Researcher: The target is a bacterial HEPN domain-containing protein: MFVIFSRMPYDNFMNMDIHIKFWIESSEDDFQAMIHLCKKGHNTWALFIGHLVLEKLLKAWFIKTNSSNPPFIHDLVRLSEKGNLVLDDEQKDMLDTISTFNIRGRYDDYKKEFYNKCTNAFTQEWVQNISEFKTWINNKLQE

The starting design is a 64-residue minibinder: MDLDLIELIGEFLQKQQEKFLKFIKASPGGPTPSEREMLRQRWLNLKELAEIFLEMVDEYLEEE

Predicted complex (target, then binder):
Amino acid sequence: MFVIFSRMPYDNFMNMDIHIKFWIESSEDDFQAMIHLCKKGHNTWALFIGHLVLEKLLKAWFIKTNSSNPPFIHDLVRLSEKGNLVLDDEQKDMLDTISTFNIRGRYDDYKKEFYNKCTNAFTQEWVQNISEFKTWINNKLQE
Amino acid sequence: MDLDLIELIGEFLQKQQEKFLKFIKASPGGPTPSEREMLRQRWLNLKELAEIFLEMVDEYLEEE
């Protein structure tokens, strides 16, 4: 009789490591897409995808600190607070601005205003800000 | 709003689906309850992206 070792199909601490990796790897895919879209001049899509990079990393942080799946929310400051991530005021302001790049469910006038705001200069500034926060939170995720 | 952007976003969505399949195939008894919730959140993100993508396609078709 062969007993297949089904070691820990539902073990929370092994599942949490897999969940953390999955969110981090997904955020890296989104980051590469943001960079590619930005290089191609697709500014609004670059920043929309860019906010997803940080949302996914904050979800990874939530799992790391709470050992449970994060809430499905899109407000980056709220997500960081639920994960007990300490942010200074400048980081909170940055995440508040990046949360506005989420155009899901917005009316046409909001989307047109966002499109017009996303000049090349604005987009490059906020791609850089997203990149810097990504580096900062990734370092904290590795502790 | 052009075909280049539509192709780029379409390829991005397809790549995300391939990663879902890879994760499911690596789960030999099927995903656990916590893994199913994670996958559900990722599917909800994809649904929201697809809704925005559909709006972009609709705008492209209106311009013709």
């Amino acid at each position: 009789m062969f007993v297949i070792f089904s070691r820990m199909p539902y073990d929370n601490f092994m599942n949490m490591d897999i969940h953390i990796k999955f969110w981090i790897e997904s955020s890296e895919d989104d980051f590469q897409a943001m960079i590619h879209l930005c290089k191609k001049g697709h500014n609004t899509w670059a920043l929309f995808i860019g906010h997803l990079v940080l949302e996914k990393l904050l979800k990874a942080w939530f799992i790391k600190t709470n050992s449970s799946n994060p809430p499905f929310i899109h407000d980056l400051v709220r997500l960081s607070e639920k994960g007990n991530l300490v942010l200074d005021d400048e980081q909170k302001d940055m995440l508040d601005t990046i949360s506005t790049f989420n155009i899901r469910g917005r009316y046409d006038d909001y989307k047109k205003e966002f499109y017009n705001k996303c000049t090349n200069a604005f987009t490059q500034e906020w791609v850089q800000n997203i990149s810097e926060f990504k580096t900062w939170i990734n370092n904290k995720l590795q502790e | 709003m052009d075909l280049d952007l539509i192709e780029l976003i379409g390829e991005f969505l397809q790549k995300q689906q391939e990663k879902f399949l890879k994760f499911i195939k690596a789960s030999p008894g099927g995903p656990t309850p916590s893994e199913r919730e994670m996958l559900r959140q990722r599917w909800l993100n994809l649904k929201e992206l697809a809704e925005i993508f559909l709006e972009m396609v609709d705008e492209y078709l209106e311009e013709e």

Where does it sit?

Modeller: Its two helices cover a mostly helical site, including target Phe22, Trp23 and Trp45 and the loop residues Phe72 and Arg104. Every structure and binding verdict here is computed, not measured.

Researcher: What do Ser34Leu and Glu48Lys do in the binder's second helix?

Modeller: Ser34 makes backbone hydrogen bonds with target His19 and Asn69, while Glu48 bonds to target His74 and salt-bridges Arg104. The pair is predicted to weaken binding greatly, leaving no reliable placement. Lysine may repel that arginine, though either mutation could be responsible.

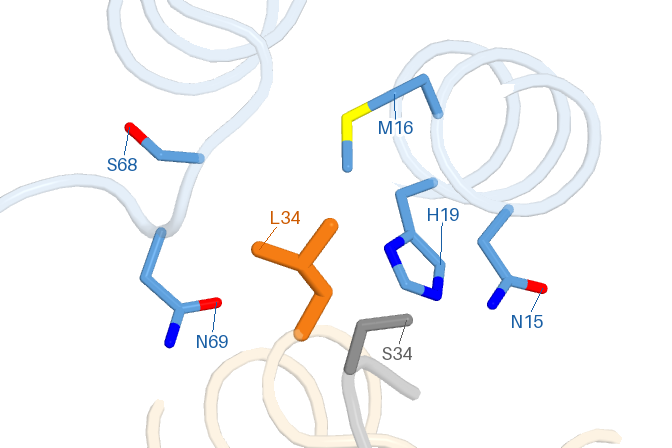
Ser34Leu near target His19 and Asn69, with the old side chain gray, the new orange and target residues blue. Dashes in these pictures mark polar contacts in a single prediction; only those that persist from model to model count as bonds in the text.

Researcher: And Leu5Phe with Lys15Leu, in the first helix?

Modeller: Leu5 rests against target His42 and Trp45, and Lys15 grazes target Asp29. This candidate is predicted to be damaging, so the start remains the running best. Its position is uncertain, so crowding by phenylalanine is only a guess.

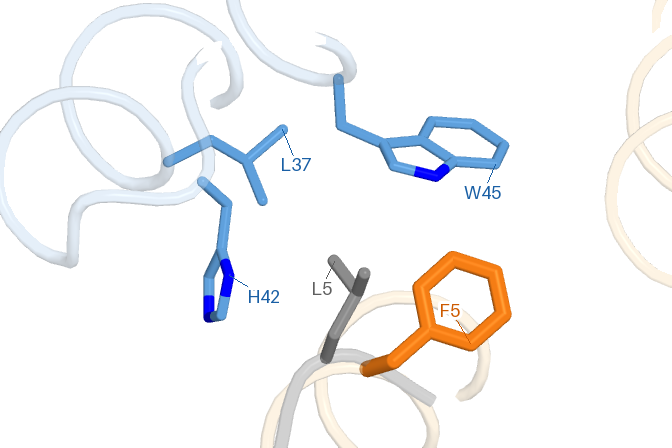
Leu5Phe, overlaid on the earlier pose, near target Leu37, His42 and Trp45.

Researcher: Suppose Lys15Leu comes with Met56Asp, where methionine lies against target Trp45.

Modeller: That is predicted to strengthen binding, and it becomes the running best. Leu15 still only grazes target Asp29. Asp56 hydrogen-bonds to target Trp45, which binder Leu49 and Phe53 now pack against too. Better engagement of that ring may explain the gain.

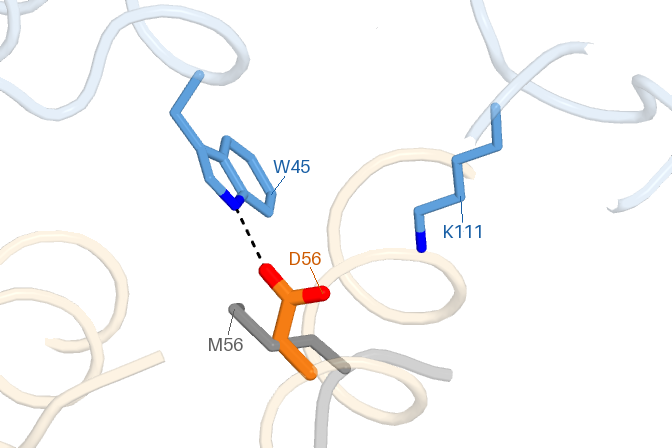
Met56Asp near target Trp45 and Lys111.

Researcher: What about Phe12Trp and Gln16Lys?

Modeller: Phe12 sits against target Asp30, Ala33 and Ile49, and Gln16 skims target Ser26 and Asp29. Binding is predicted to weaken. Both new residues bond to target Asp30, but Lys16 approaches the like-charged target Lys56, and binder Leu49 leaves target Trp45. The larger ring may disturb the helices' seating.

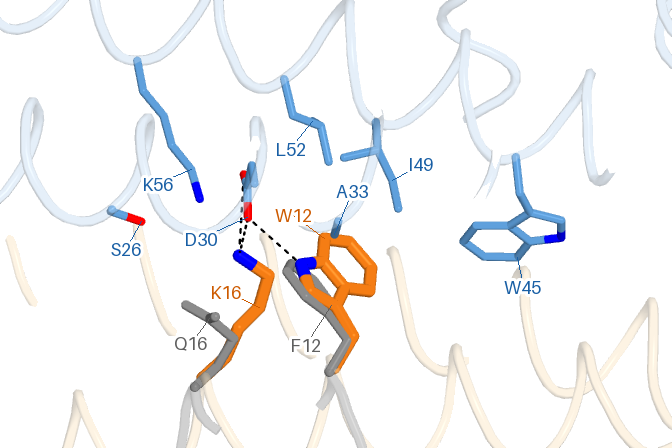
Phe12Trp and Gln16Lys near target Asp30, Ile49 and Lys56.

Researcher: How do Arg42Glu and Leu44Met fare?

Modeller: Arg42 touches target Phe22 and Trp23 and bonds to Ser26, close to the positive target Lys56. Leu44 contacts target Phe72. The pair is predicted to be highly advantageous, giving a new running best. Glu42 keeps the serine bond and salt-bridges that lysine, while Met44 stays on the ring. Turning repulsion into attraction is the likely reason, though neither mutation is tested alone.

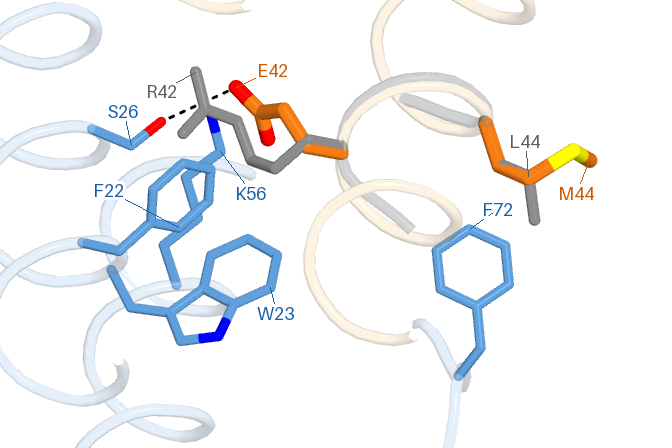
Arg42Glu and Leu44Met near target Ser26, Lys56 and Phe72.

Researcher: Take Glu42Ile with Asn45Trp. Binder Asn45 now hydrogen-bonds to target Arg104.

Modeller: They are predicted to weaken binding sharply. Ile42 touches target Phe22 and Trp23, and the new tryptophan meets target Leu52 and Lys56. The polar bonds at both positions disappear, and nonpolar contact apparently cannot compensate.

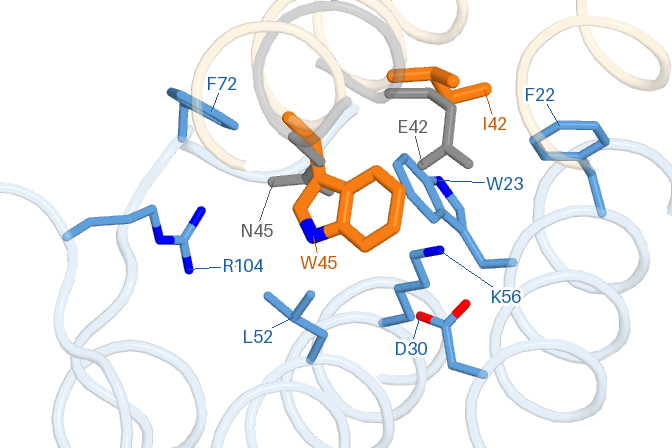
Asn45Trp and Glu42Ile near target Phe22, Lys56 and Arg104.

Researcher: And Ile9Trp with Glu48Asp?

Modeller: Ile9 nestles against target Leu37 and Trp45, and Glu48 pairs with target Arg104. This is predicted to be very damaging. Asp48 keeps the salt bridge, but Trp9 loses target Leu37, and binder Asp4, Phe12 and Phe23 also lose contacts. The bulky ring may displace the first helix.

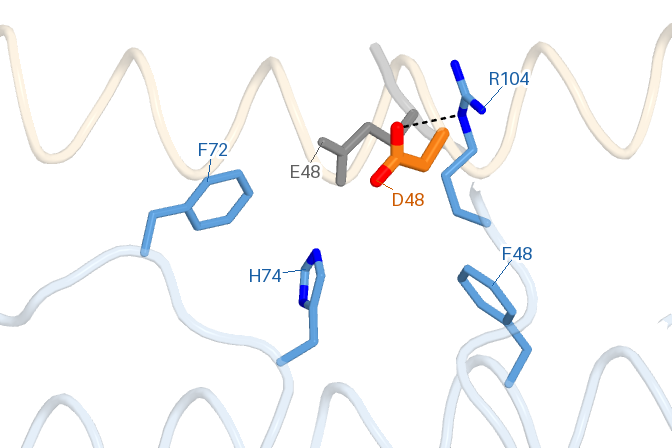
Glu48Asp near target His74 and Arg104.

Researcher: What if Gln16Lys accompanies Glu55Lys?

Modeller: Gln16 brushes target Ser26, Asp29 and Asp30, while binder Glu55 salt-bridges target Lys111. The candidate is predicted to strengthen binding and takes over as the running best. Lys16 bonds to target Ser26 and pairs with Asp30, although target Lys56 remains close. Lys55 lies against target Tyr107. This hints that Trp12 was the earlier problem, but binder Glu42 may also make Lys16 more welcome now.

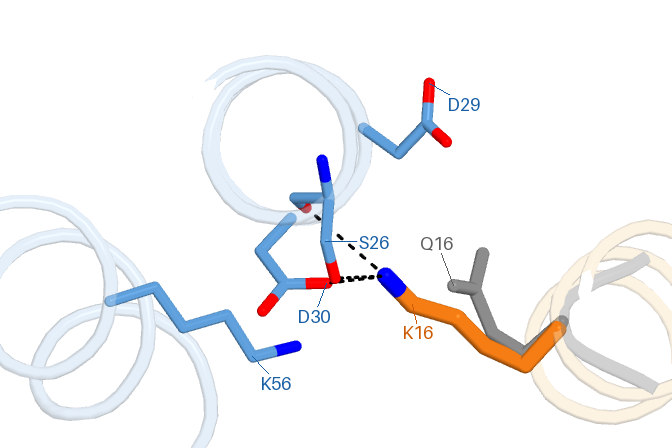
Gln16Lys near target Ser26, Asp30 and Lys56.

Researcher: Consider Asp4Glu and Glu35Asp. Asp4 bonds to target His42, and Glu35 leans on target His19.

Modeller: Predicted binding is essentially unchanged, so neither is kept. Glu4 retains its bond and reaches target Lys40. Asp35 bonds to target His19, while binder Ser34 loses its own bond there. Gains and losses seem to cancel.

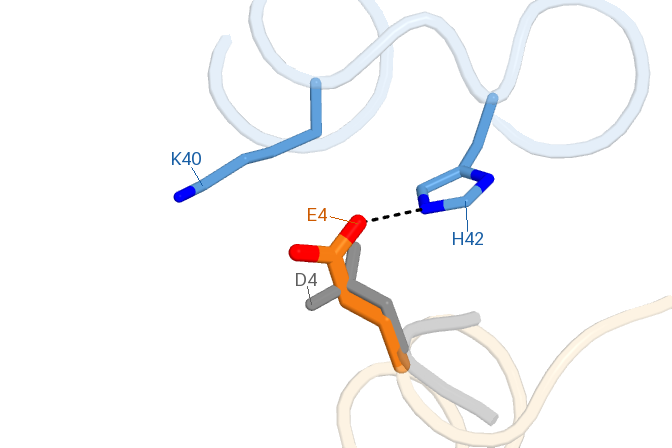
Asp4Glu near target Lys40 and His42.

Researcher: How about Glu42Ile with Phe53Leu?

Modeller: Glu42 links target Ser26 and Lys56, and Phe53 contacts target Trp45. Binding is predicted to weaken substantially. Leu53 still meets that tryptophan, but Ile42 keeps only contacts with target Phe22 and Trp23. Both candidates with Ile42 fare badly, which points to the missing carboxylate.

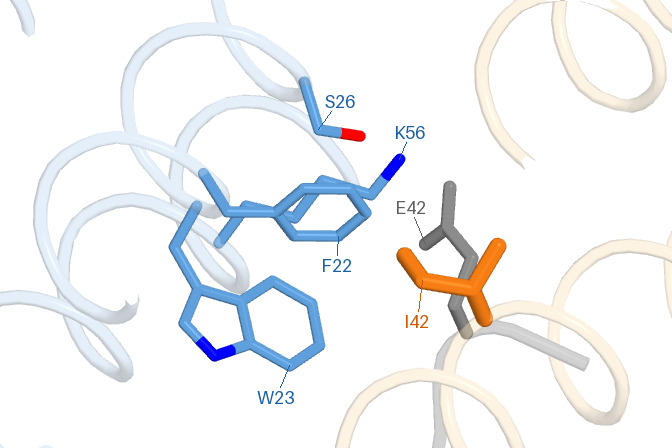
Glu42Ile near target Phe22, Trp23, Ser26 and Lys56.

Researcher: And Met44Tyr with Glu48Gln?

Modeller: Met44 touches target Phe72, and Glu48 now simply rests on target Arg104. Both are predicted to be tolerated, without displacing the running best. Each replacement keeps its partner, suggesting that position 48 needs no negative charge here.

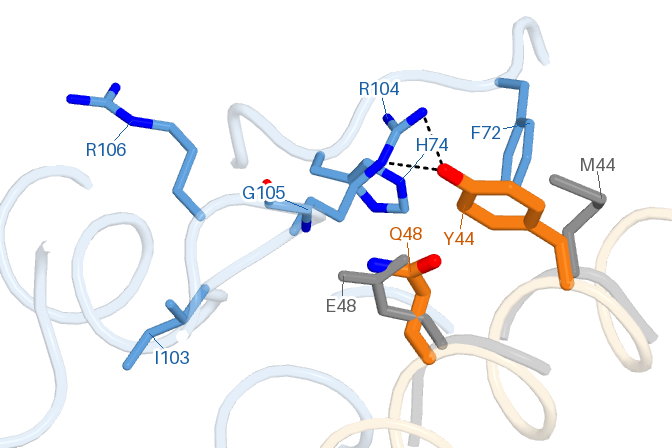
Glu48Gln and Met44Tyr near target Phe72 and Arg104.

Researcher: What happens with Leu5Asn and Met38Tyr?

Modeller: Leu5 covers target His42 and Trp45, and Met38 fits among target His19, Phe22 and Trp23. The pair is predicted to be severely damaging. Tyr38 keeps those neighbours, while Asn5 bonds to the histidine but abandons target Trp45. Lost nonpolar packing could be the cause, as could a rigid ring replacing flexible methionine.

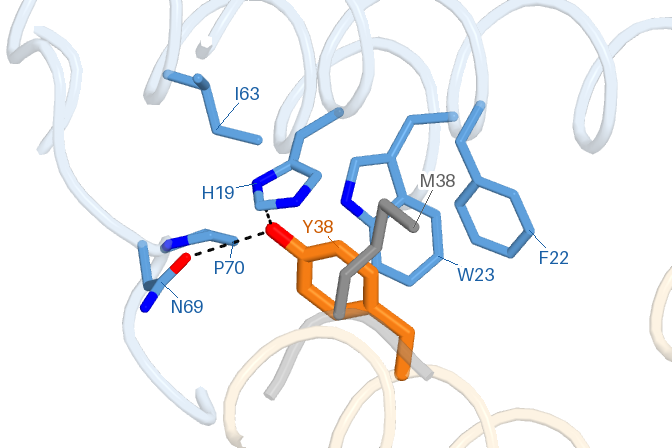
Met38Tyr near target His19, Phe22 and Trp23.

Researcher: Take Met44Phe and Phe53Arg, where the old residues touch target Phe72 and Trp45 respectively.

Modeller: They are predicted to weaken binding markedly. Both contacts survive, so they explain little, though binder Ile9 loses target Leu37. Since tyrosine is tolerated at 44, the likelier cause is a charge at 53, beside nonpolar packing.

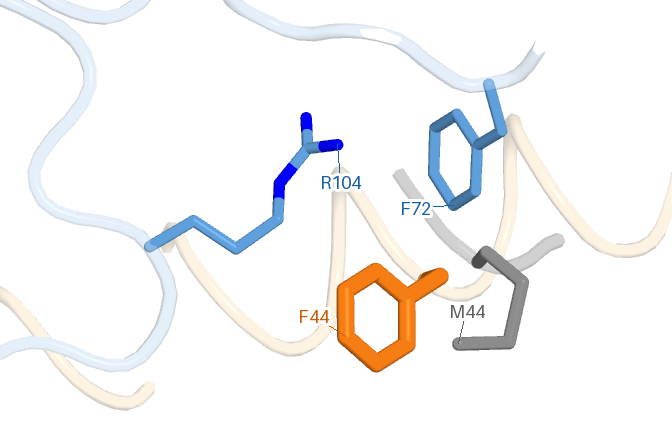
Met44Phe near target Phe72 and Arg104.

Researcher: What of Glu48His and Lys55Met? The old side chains lie along target Arg104 and Tyr107.

Modeller: Predicted binding barely moves, and the running best stands. His48 bonds to target Arg104 and the Ile103 backbone, while Met55 keeps target Tyr107. Position 55 may offer chain length more than charge.

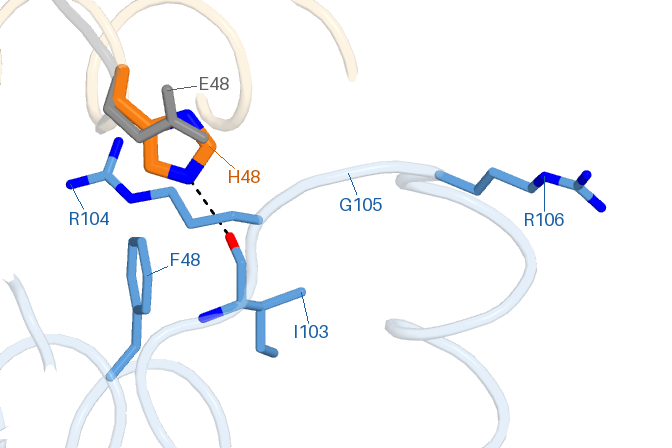
Glu48His near target Ile103 and Arg104.

Researcher: And Arg40Val with Asn45Tyr?

Modeller: Arg40 hardly reaches target Phe72, and Asn45 touches target Leu52 and bonds to Arg104. The pair is predicted to be tolerated, but is not kept. Val40 has no lasting contact. Tyr45 reaches target Trp23, Phe72 and His74 and bonds to target Glu55 and Lys59, perhaps just offsetting the lost arginine bond.

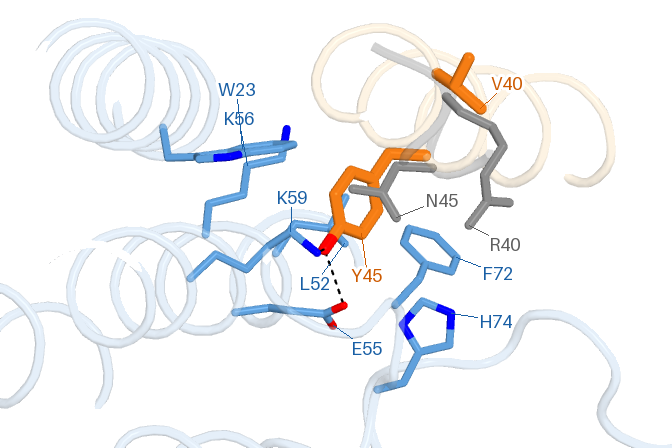
Asn45Tyr and Arg40Val near target Trp23, Glu55, Lys59 and Phe72.

Researcher: Suppose Leu49Ala comes with Ile52Met.

Modeller: Both old residues contact target Trp45, and Leu49 also meets target Leu52. Binding is predicted to stay about level, so the running best holds. Ala49 largely withdraws, while Met52 extends to target Phe48, Arg104 and Tyr107, possibly compensating.

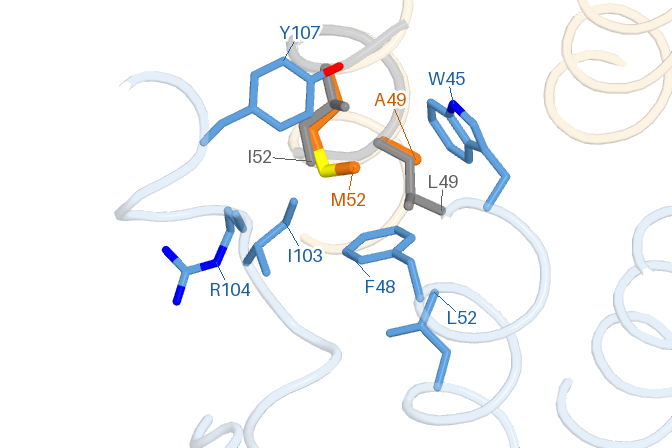
Ile52Met and Leu49Ala near target Trp45, Phe48 and Tyr107.

Researcher: How about Gln41Asn with Glu48Lys?

Modeller: Gln41 lies against target Trp23 and Phe72, bonding to Lys59 and the Pro70 backbone. Glu48 rests on target Arg104. This is predicted to be heavily damaging, with no dependable placement. Asparagine may be too short for those bonds, but Lys48 appears in an earlier large loss too, so repulsion is equally plausible.

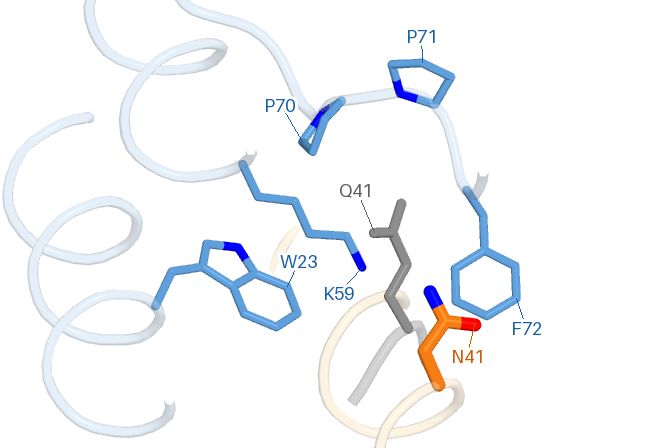
Gln41Asn, overlaid on the earlier pose, near target Trp23, Lys59, Pro70 and Phe72.

Researcher: Which design comes out best overall?

Modeller: The one carrying Lys15Leu, Gln16Lys, Arg42Glu, Leu44Met, Glu55Lys and Met56Asp. It has a confidently modelled interface and is predicted to bind far better than the start: MDLDLIELIGEFLQLKQEKFLKFIKASPGGPTPSEREMLRQEWMNLKELAEIFLKDVDEYLEEE

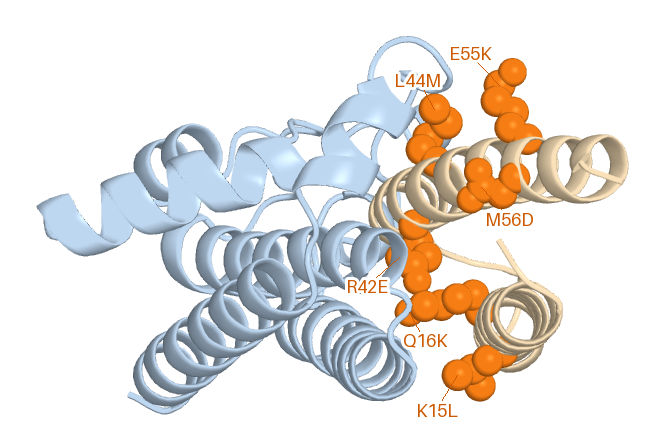
The final complex, target pale blue and binder pale orange, with mutated side chains as orange spheres.

Researcher: What does this target want from a binder?

Modeller: The predictions most clearly favor glutamate at binder position 42, facing target Ser26 and Lys56. They also favor Lys16 by target Asp30, and Asp56 bonding to target Trp45 amid the nonpolar Leu5, Ile9 and Phe53. Binder Phe12, Met38 and Gln41 appear worth keeping, while positions 44, 45 and 55 allow some variety, and 48 accepts neutral polar residues.

They disfavor arginine or isoleucine at 42, lysine at 48, arginine at 53, asparagine at 5, and larger rings at 5, 9 and 12. Because mutations come in pairs, each single-position preference remains an inference.